Biochemist: The target is an adhesin from Emticicia, possibly just one domain of it. The site spans several strands, a helix and nearby loops.

Its sequence is: MIVFTPEAKKEILRTFSSPGIPDGYALRVGMKGGACSGSYLLGLDKASVHDEVYEIEGVVVVIDRRHLMYVIGTKIDYTQTDAGAGFVIMKE

The starting 85-residue minibinder is: HKKKFDAFVLLIDKKVGQISYSKAKAEENEDGKVDVKATLKSGKEYYITLDVKAEELEEKYYDAIAIDKNGNTLEALVLVFKKEQ

Predicted complex (target, then binder):
Amino acid sequence: MIVFTPEAKKEILRTFSSPGIPDGYALRVGMKGGACSGSYLLGLDKASVHDEVYEIEGVVVVIDRRHLMYVIGTKIDYTQTDAGAGFVIMKE
Amino acid sequence: HKKKFDAFVLLIDKKVGQISYSKAKAEENEDGKVDVKATLKSGKEYYITLDVKAEELEEKYYDAIAIDKNGNTLEALVLVFKKEQ
């Protein structure tokens, strides 16, 4: 199960309510790169036949089945740093 | 006179483990490739050129490097939306 902090959920919902995003896009949670050097990915994407689709706290989330074991149990936060605001994805 | 697109940009800062995103504008440049400008909520701007011709553009994420006006770089992923018809 993926957990959103209140700030992360607020920012995600704001993005999906904004104009300019075509229908059919959901929140992609996954991995970029290989298992040894991979990093988490968060963005917009359409579901494909290889994805599992969830509704988590009102957010439609798509996850590639190959990434599921790595992203289940993560916490998604939205924080402010010196570099600016952004998402941080962490294992508990 | 040049083609224009709406886009979505992910900026990946591996040093702090952050992912930022922004809606962006994309435009065909003089070489026929695609330039993308992302403006974050802070007002900070990043400039990207995709290594793809605008006429060959697909609605998928492209790997790229985002550059601010001071020359600092971040890894980027760019999704360019096709216009509705």

Structural biologist: Every structure and outcome here is a model's prediction, plausible but unconfirmed by measurement.

Biochemist: The first step is D13N, in the binder's first strand, where the aspartate only grazes target A83. What happens?

Structural biologist: Predicted binding is about the same, so the starting design remains the running best. Asparagine also just brushes A83, suggesting that the charge matters little here.

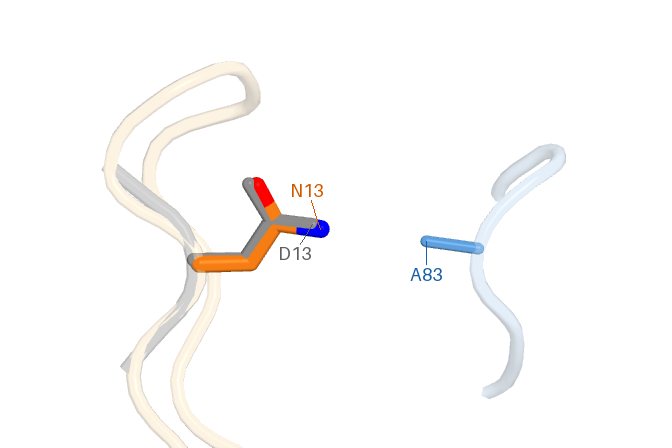
Binder change D13N beside target A83, with the old side chain gray, the new one orange and the target blue. Throughout, dashed lines are the polar contacts of just the one model drawn; the description keeps to bonds found in a majority of the models.

Biochemist: What about S20I and Y21M, in the second strand? Serine hydrogen-bonds to the backbone of target A85, while tyrosine hydrogen-bonds to target T15 and lies against T15 and F87.

Structural biologist: The pair is expected to enhance affinity and becomes the running best. Isoleucine meets target A83, and methionine settles against target L42 and F87. A flexible, nonpolar side chain may suit that greasy patch, though neither change can be credited alone.

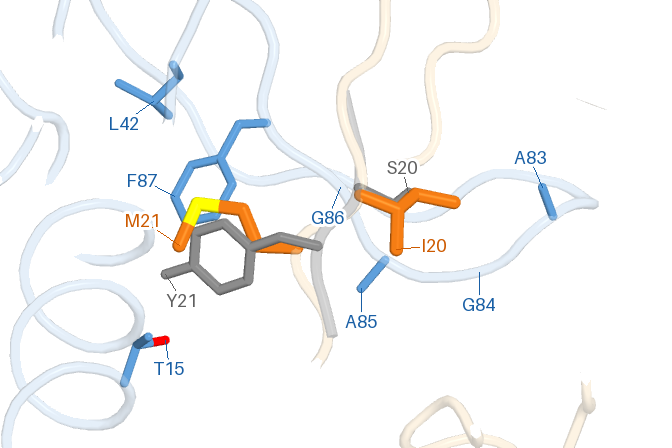
Binder changes Y21M and S20I with target T15, L42, A83, A85 and F87.

Biochemist: Next come D6N, K23A and K53P. Binder D6 skims target G20, K23 touches target S18 and hydrogen-bonds to the P19 backbone, and K53, in a binder loop, makes no lasting contact.

Structural biologist: Predicted binding is stronger, and all three carry forward. Asparagine rests on target G20, while the alanine and binder F8 meet target I21. Binder E75 regains a salt bridge to target K32, though binder I20 leaves target A83. A closer fit against the target loop may explain the gain.

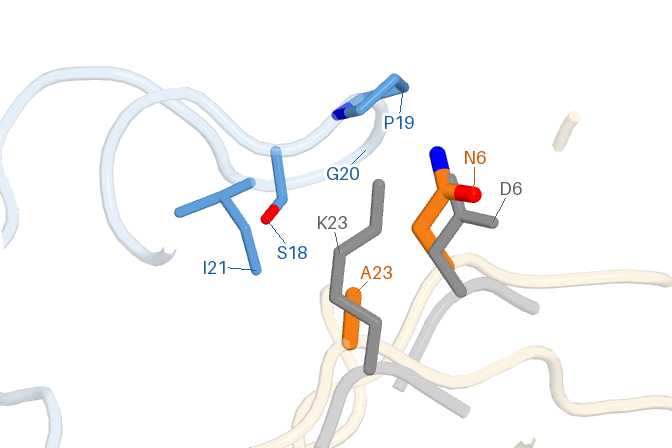
Binder changes K23A and D6N along target S18, P19, G20 and I21.

Biochemist: And the loop changes K41D and Y61M? Lysine forms a salt bridge with target E11 and lies against the like-charged R14. Tyrosine contacts target L44 and hydrogen-bonds to its backbone.

Structural biologist: Together they are computed to be unfavorable. Aspartate pairs with target R14 but sits near the negative E11, and methionine loses the hydrogen bond, hardly reaching target G43 and L44. Either could be responsible.

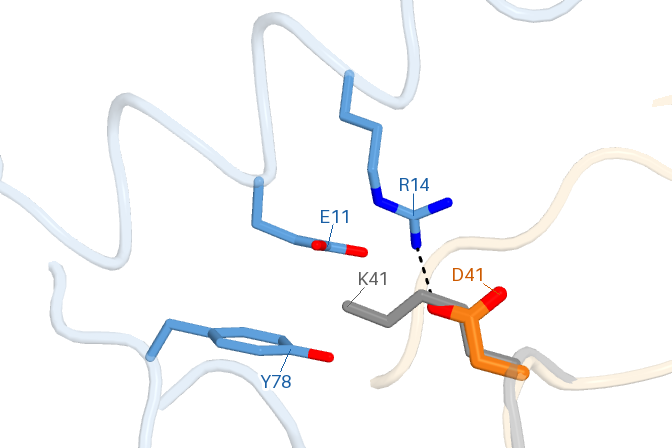
Binder change K41D with target E11, R14 and Y78.

Biochemist: How do F8L and A23P fare? The first-strand phenylalanine covers target I21, G43 and L44, and the alanine also touches I21.

Structural biologist: Expected affinity hardly moves, so neither is kept. Leucine retains only target L44, proline holds I21, and binder M21 reaches target G43 and L44, perhaps compensating for the missing ring.

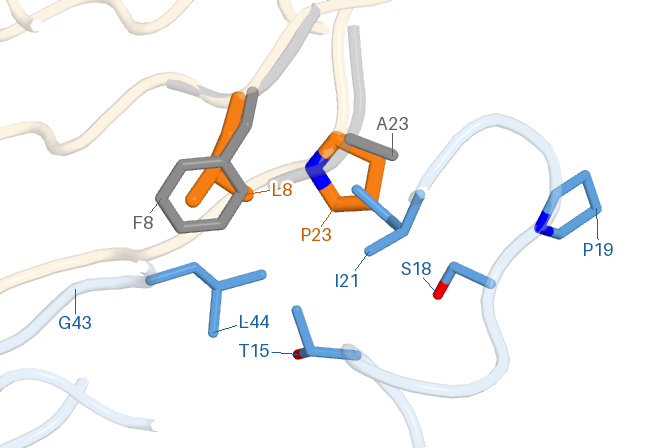
Binder changes F8L and A23P near target I21, G43 and L44.

Biochemist: Then V16T with K41V? Binder V16, in a loop, has no stable target partner, while K41 engages target E11 and R14.

Structural biologist: This is expected to be a weaker binder. The new valine scarcely reaches either partner, and binder L77 loses target K32. Since threonine also stays off the target, shortening position 41 is the likelier cause.

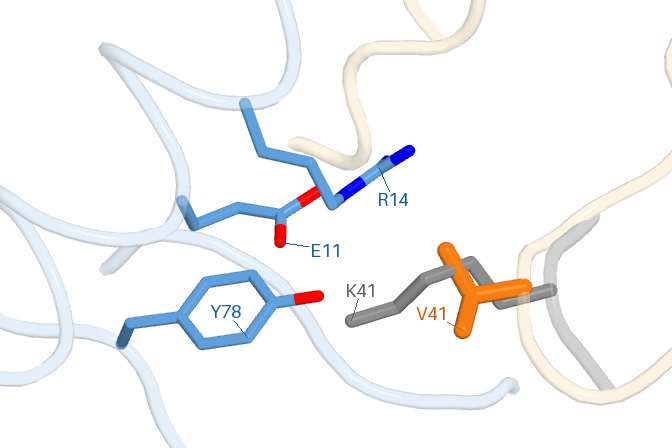
Binder change K41V facing target E11, R14 and Y78.

Biochemist: Consider N6Q, Q18L and I20Q. Asparagine touches target G20, binder Q18 hydrogen-bonds to target T79 and rests on G86, and isoleucine brushes target A85 and G86.

Structural biologist: Predicted binding is far weaker. Binder Q6 keeps its contact, but Q20 has no steady partner. Leucine lies against target L42 and F87 and makes the backbone hydrogen bond to F87 that binder I19 makes in the running best. That suggests the second strand slips out of register.

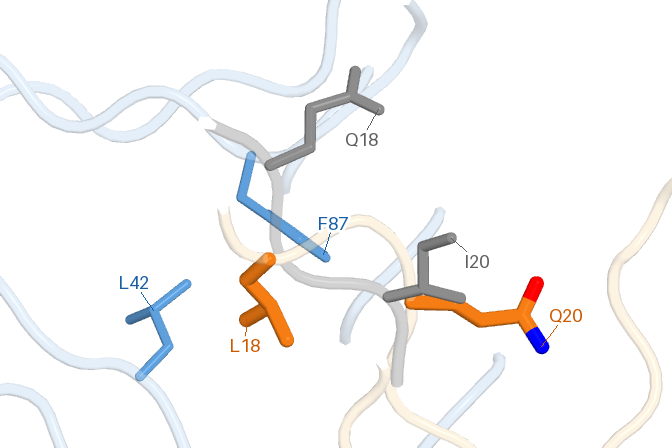
Binder changes Q18L and I20Q near target L42 and F87, with the old binder laid onto the new pose.

Biochemist: What of M21F, E59L and E75K? Methionine contacts target T15, L42 and F87, the loop glutamate hydrogen-bonds to target Y25, and E75, in the binder's sixth strand, pairs with target K32.

Structural biologist: The combination is inferior by the score. Phenylalanine adds target L27 and G43, but leucine cannot hydrogen-bond to Y25, and lysine puts a positive charge beside K32. Those polar penalties may outweigh the added packing, or the ring itself may fit poorly.

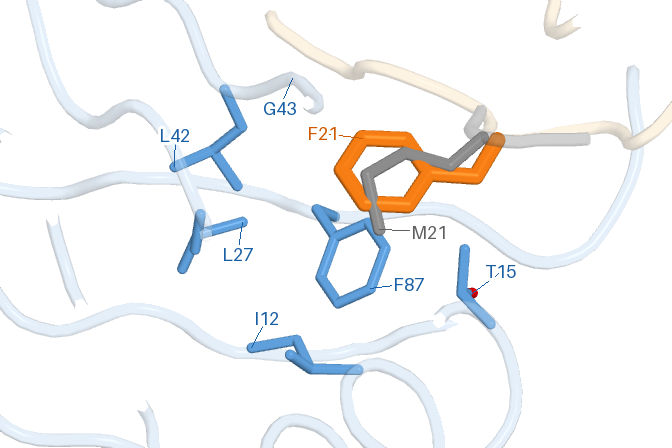
Binder change M21F among target T15, L27, L42, G43 and F87.

Biochemist: And F8W alone, replacing the ring over target I21, G43 and L44?

Structural biologist: It is expected to reduce affinity. Tryptophan trades target G43 for T15. Although some contacts form elsewhere, binder N6, L10 and M21 lose target G20, L42 and T15, respectively, so the larger ring probably displaces its neighbors.

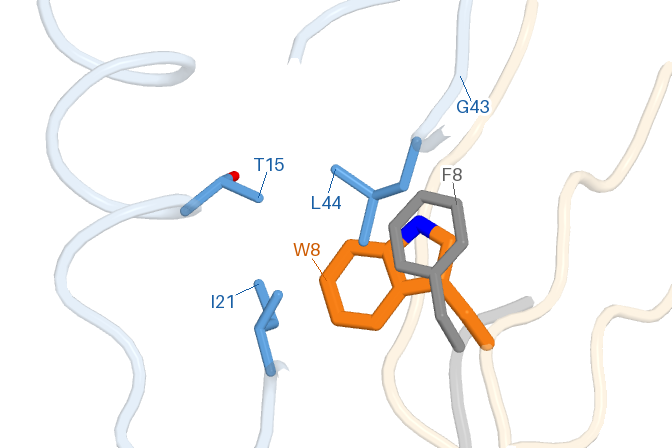
Binder change F8W with target T15, I21, G43 and L44.

Biochemist: How about Y61W, where tyrosine leans on target L44 and bonds to its backbone?

Structural biologist: Predicted binding is weaker. Tryptophan preserves both interactions and adds target G43, while binder F8 moves from G43 to target T15. The rings may compete for space, but the contacts give no clear explanation.

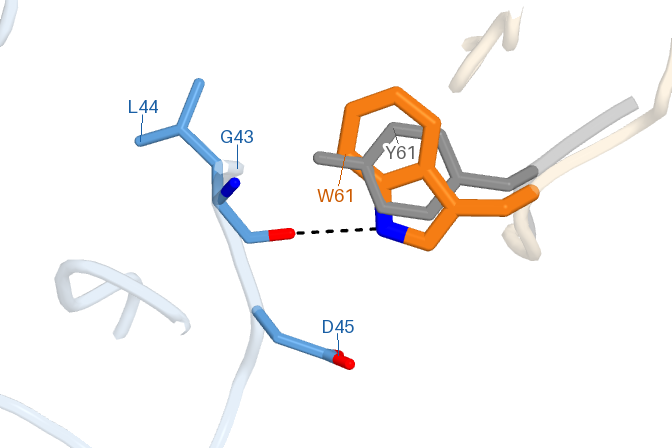
Binder change Y61W beside target G43, L44 and D45.

Biochemist: The next step combines I19W and A23D. Isoleucine touches target L41 and pairs backbone to backbone with F87, and alanine sits against target I21.

Structural biologist: This step is computed to be unfavorable. Tryptophan keeps the backbone pairing but leaves target L41 for Y40, F87 and I89. Aspartate hydrogen-bonds to target S18, and both it and binder F8 are off target I21. Losing that nonpolar packing may cost more than the new contacts return.

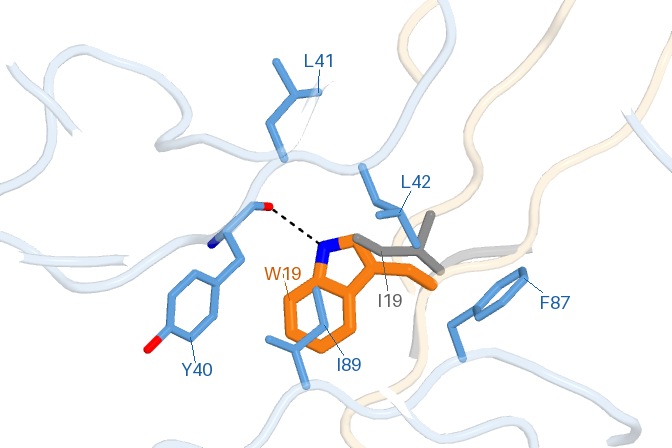
Binder change I19W with target Y40, L41, F87 and I89.

Biochemist: What does K41E do, reversing the charge next to target E11 and R14?

Structural biologist: The design is about level by the score, and the running best stands. Glutamate lies along target R14 and forms a salt bridge with it. Given the aspartate and valine steps, reach may matter more here than the sign of the charge.

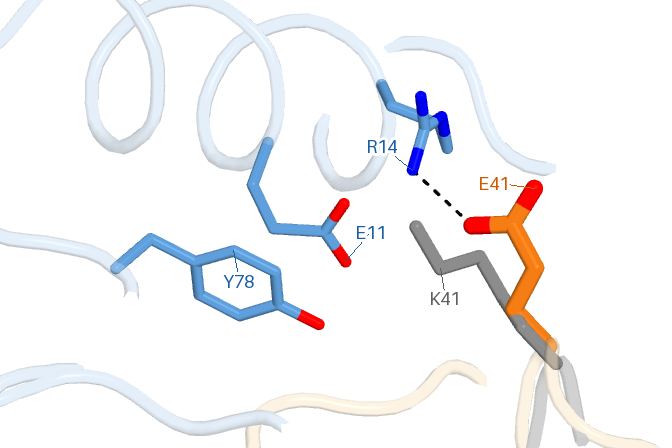
Binder change K41E near target E11, R14 and Y78.

Biochemist: And Q18T, replacing the glutamine that bonds to target T79 and touches G86?

Structural biologist: Predicted affinity is essentially unchanged, so glutamine stays. Threonine rests against target T81 and V88 instead, which may offset the lost hydrogen bonds.

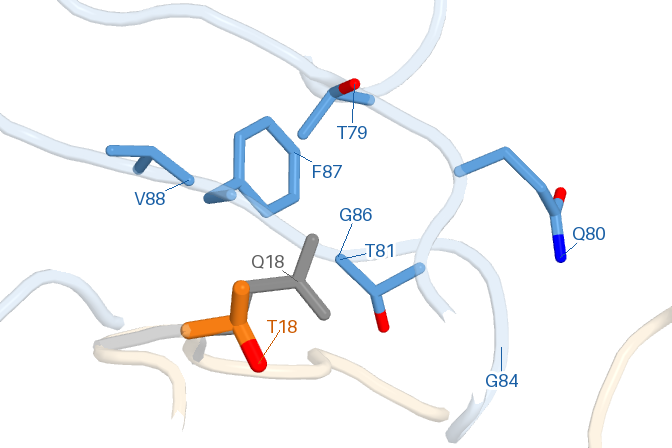
Binder change Q18T with target T79, T81, G86 and V88.

Biochemist: What about L10V? This first-strand leucine presses against target L42 and G43.

Structural biologist: It is superior by the score and becomes the running best. Valine only skims target L41, L42 and G43, but binder F8 gains target T15, and binder M21 exchanges T15 for target L27 and G43. The smaller side chain, which also favors strands, probably lets its neighbors settle.

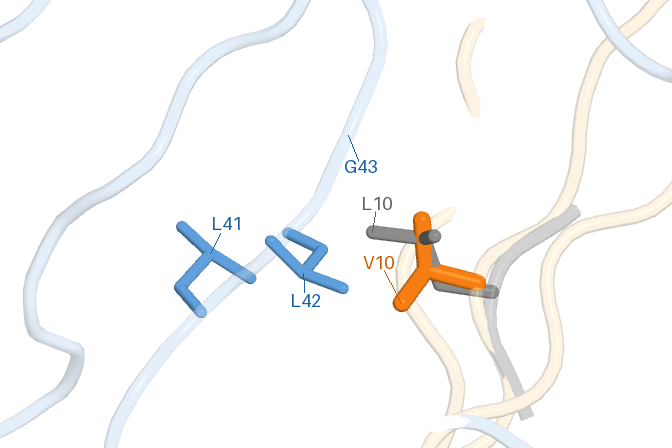
Binder change L10V against target L41, L42 and G43.

Biochemist: Then G17V and M21N, both in the second strand? Glycine grazes target F87 and V88, while methionine now contacts target L27, L42, G43 and F87.

Structural biologist: They are expected to reduce affinity sharply. Asparagine finds no stable partner, valine only brushes target G86 and F87, and the binder shifts, breaking its Q18 bonds to target T79. Offering a short polar group to a hydrophobic patch is the likely problem, though replacing glycine may contribute.

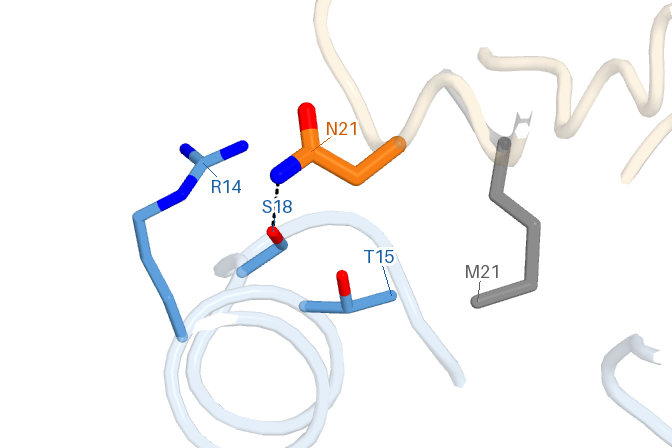
Binder change M21N near target R14, T15 and S18, with the old binder laid onto the new pose.

Biochemist: How does Q18F fare, given glutamine's contacts with target T79 and G86?

Structural biologist: It is computed to be roughly neutral and is not kept. The ring lies across target A85, G86 and V88, so packing again seems able to replace hydrogen bonding.

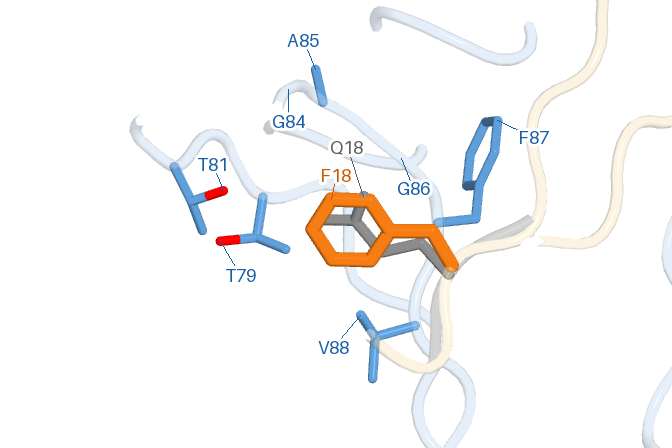
Binder change Q18F with target T79, A85, G86 and V88.

Biochemist: And I19V with A23Q, whose old side chains touch target L41 and I21, respectively?

Structural biologist: The result is expected to be a weaker binder. Valine keeps the backbone bond to target F87 but contacts I89 instead of L41. Glutamine hydrogen-bonds to target S18, and binder F8 loses target I21. As with I19W and A23D, lost nonpolar packing is a plausible cause.

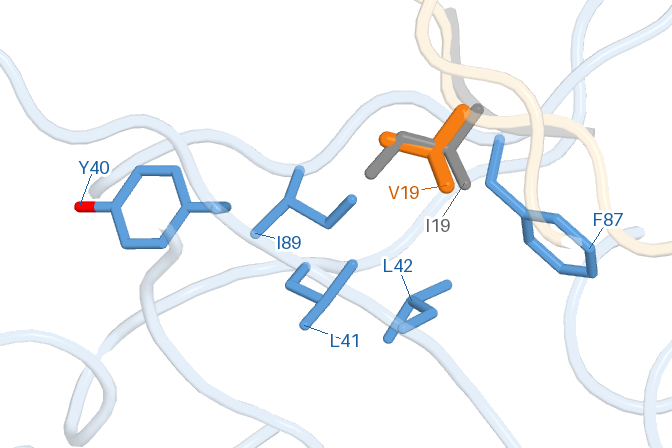
Binder change I19V near target L41, F87 and I89.

Biochemist: What happens with F81Y? This binder loop residue sits against target I21, P22 and Y25.

Structural biologist: Predicted binding is much weaker. Tyrosine keeps the same partners, but binder F8 and A23 both lose target I21, while binder E59 gains a salt bridge to target K46. The hydroxyl may be costly to bury, although the contacts hardly explain so large a drop.

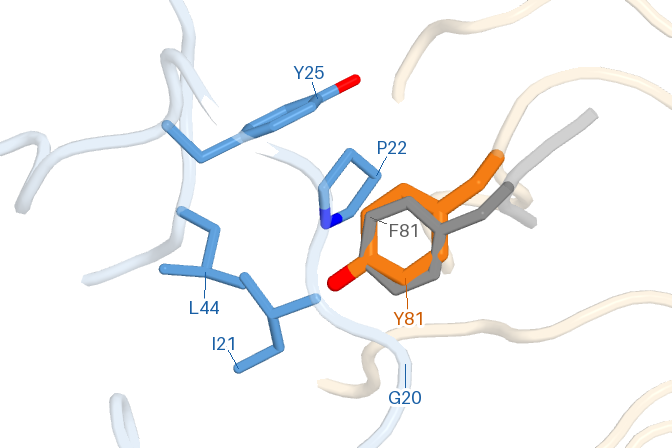
Binder change F81Y against target I21, P22 and Y25.

Biochemist: What about Q18H, A23Q and K41Q? Glutamine engages target T79 and G86, alanine target I21, and lysine target E11 and R14.

Structural biologist: Expected affinity stays about the same, and none is adopted. Histidine hydrogen-bonds to target T79 and touches T81, A85 and G86. Binder Q23 turns to target S18, binder F8 loses target I21, and binder Q41 bonds to and lies along target R14. Tolerance of A23Q here hints that I19V causes the earlier loss.

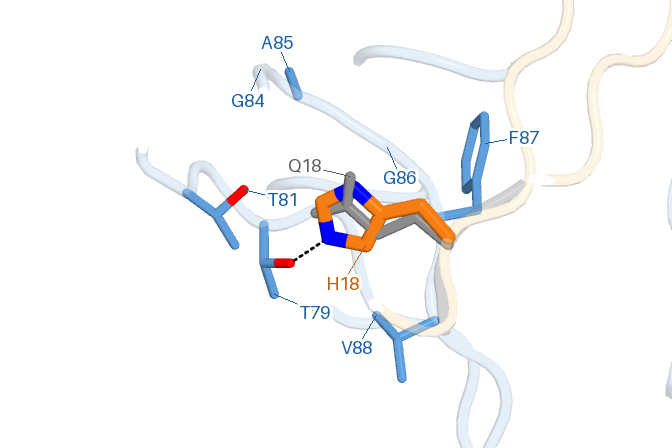
Binder change Q18H with target T79, T81, A85 and G86.

Biochemist: Which design is best overall?

Structural biologist: The one carrying D6N, L10V, S20I, Y21M, K23A and K53P. It is expected to be a far stronger binder than the start, and its interface is predicted with confidence.

Its sequence is: HKKKFNAFVVLIDKKVGQIIMSAAKAEENEDGKVDVKATLKSGKEYYITLDVPAEELEEKYYDAIAIDKNGNTLEALVLVFKKEQ

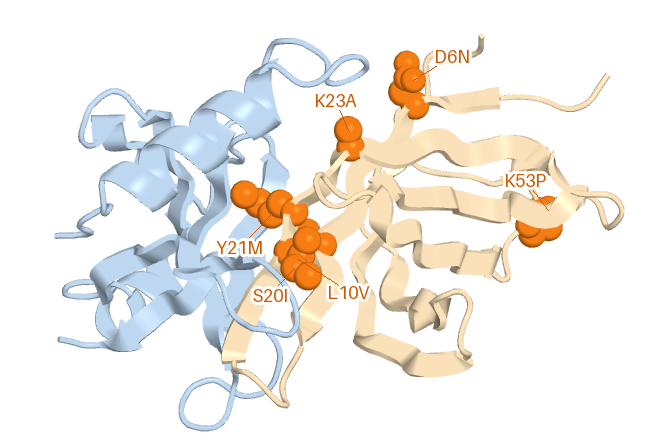
The whole final complex, with the target pale blue, the binder pale orange and side chains that differ from the start as orange spheres.

Biochemist: So what does this target want from a binder?

Structural biologist: The predictions favor a closely fitted nonpolar center beside a paired strand. Binder I19 holds the backbone of target F87 and covers L41, binder M21 fills the patch around target L27, L42 and F87, and binder F8 and F81 meet the target's I21 loop. Valine is preferred to leucine at binder position 10, the only gain traced to a single change.

Around that center, binder Y61 bonds to target L44, binder E59 to target Y25, and binder D63 to target K32. Binder position 18 accepts varied side chains provided the strand stays in register, position 23 does well with alanine, and position 41 seems to need a long polar side chain that reaches target R14.

The predictions argue against tryptophan at binder positions 8 and 61, and especially tyrosine at 81. With less certainty, because these changes come in groups, they also discourage resizing binder I19, making position 21 short and polar, or placing a positive charge beside target K32.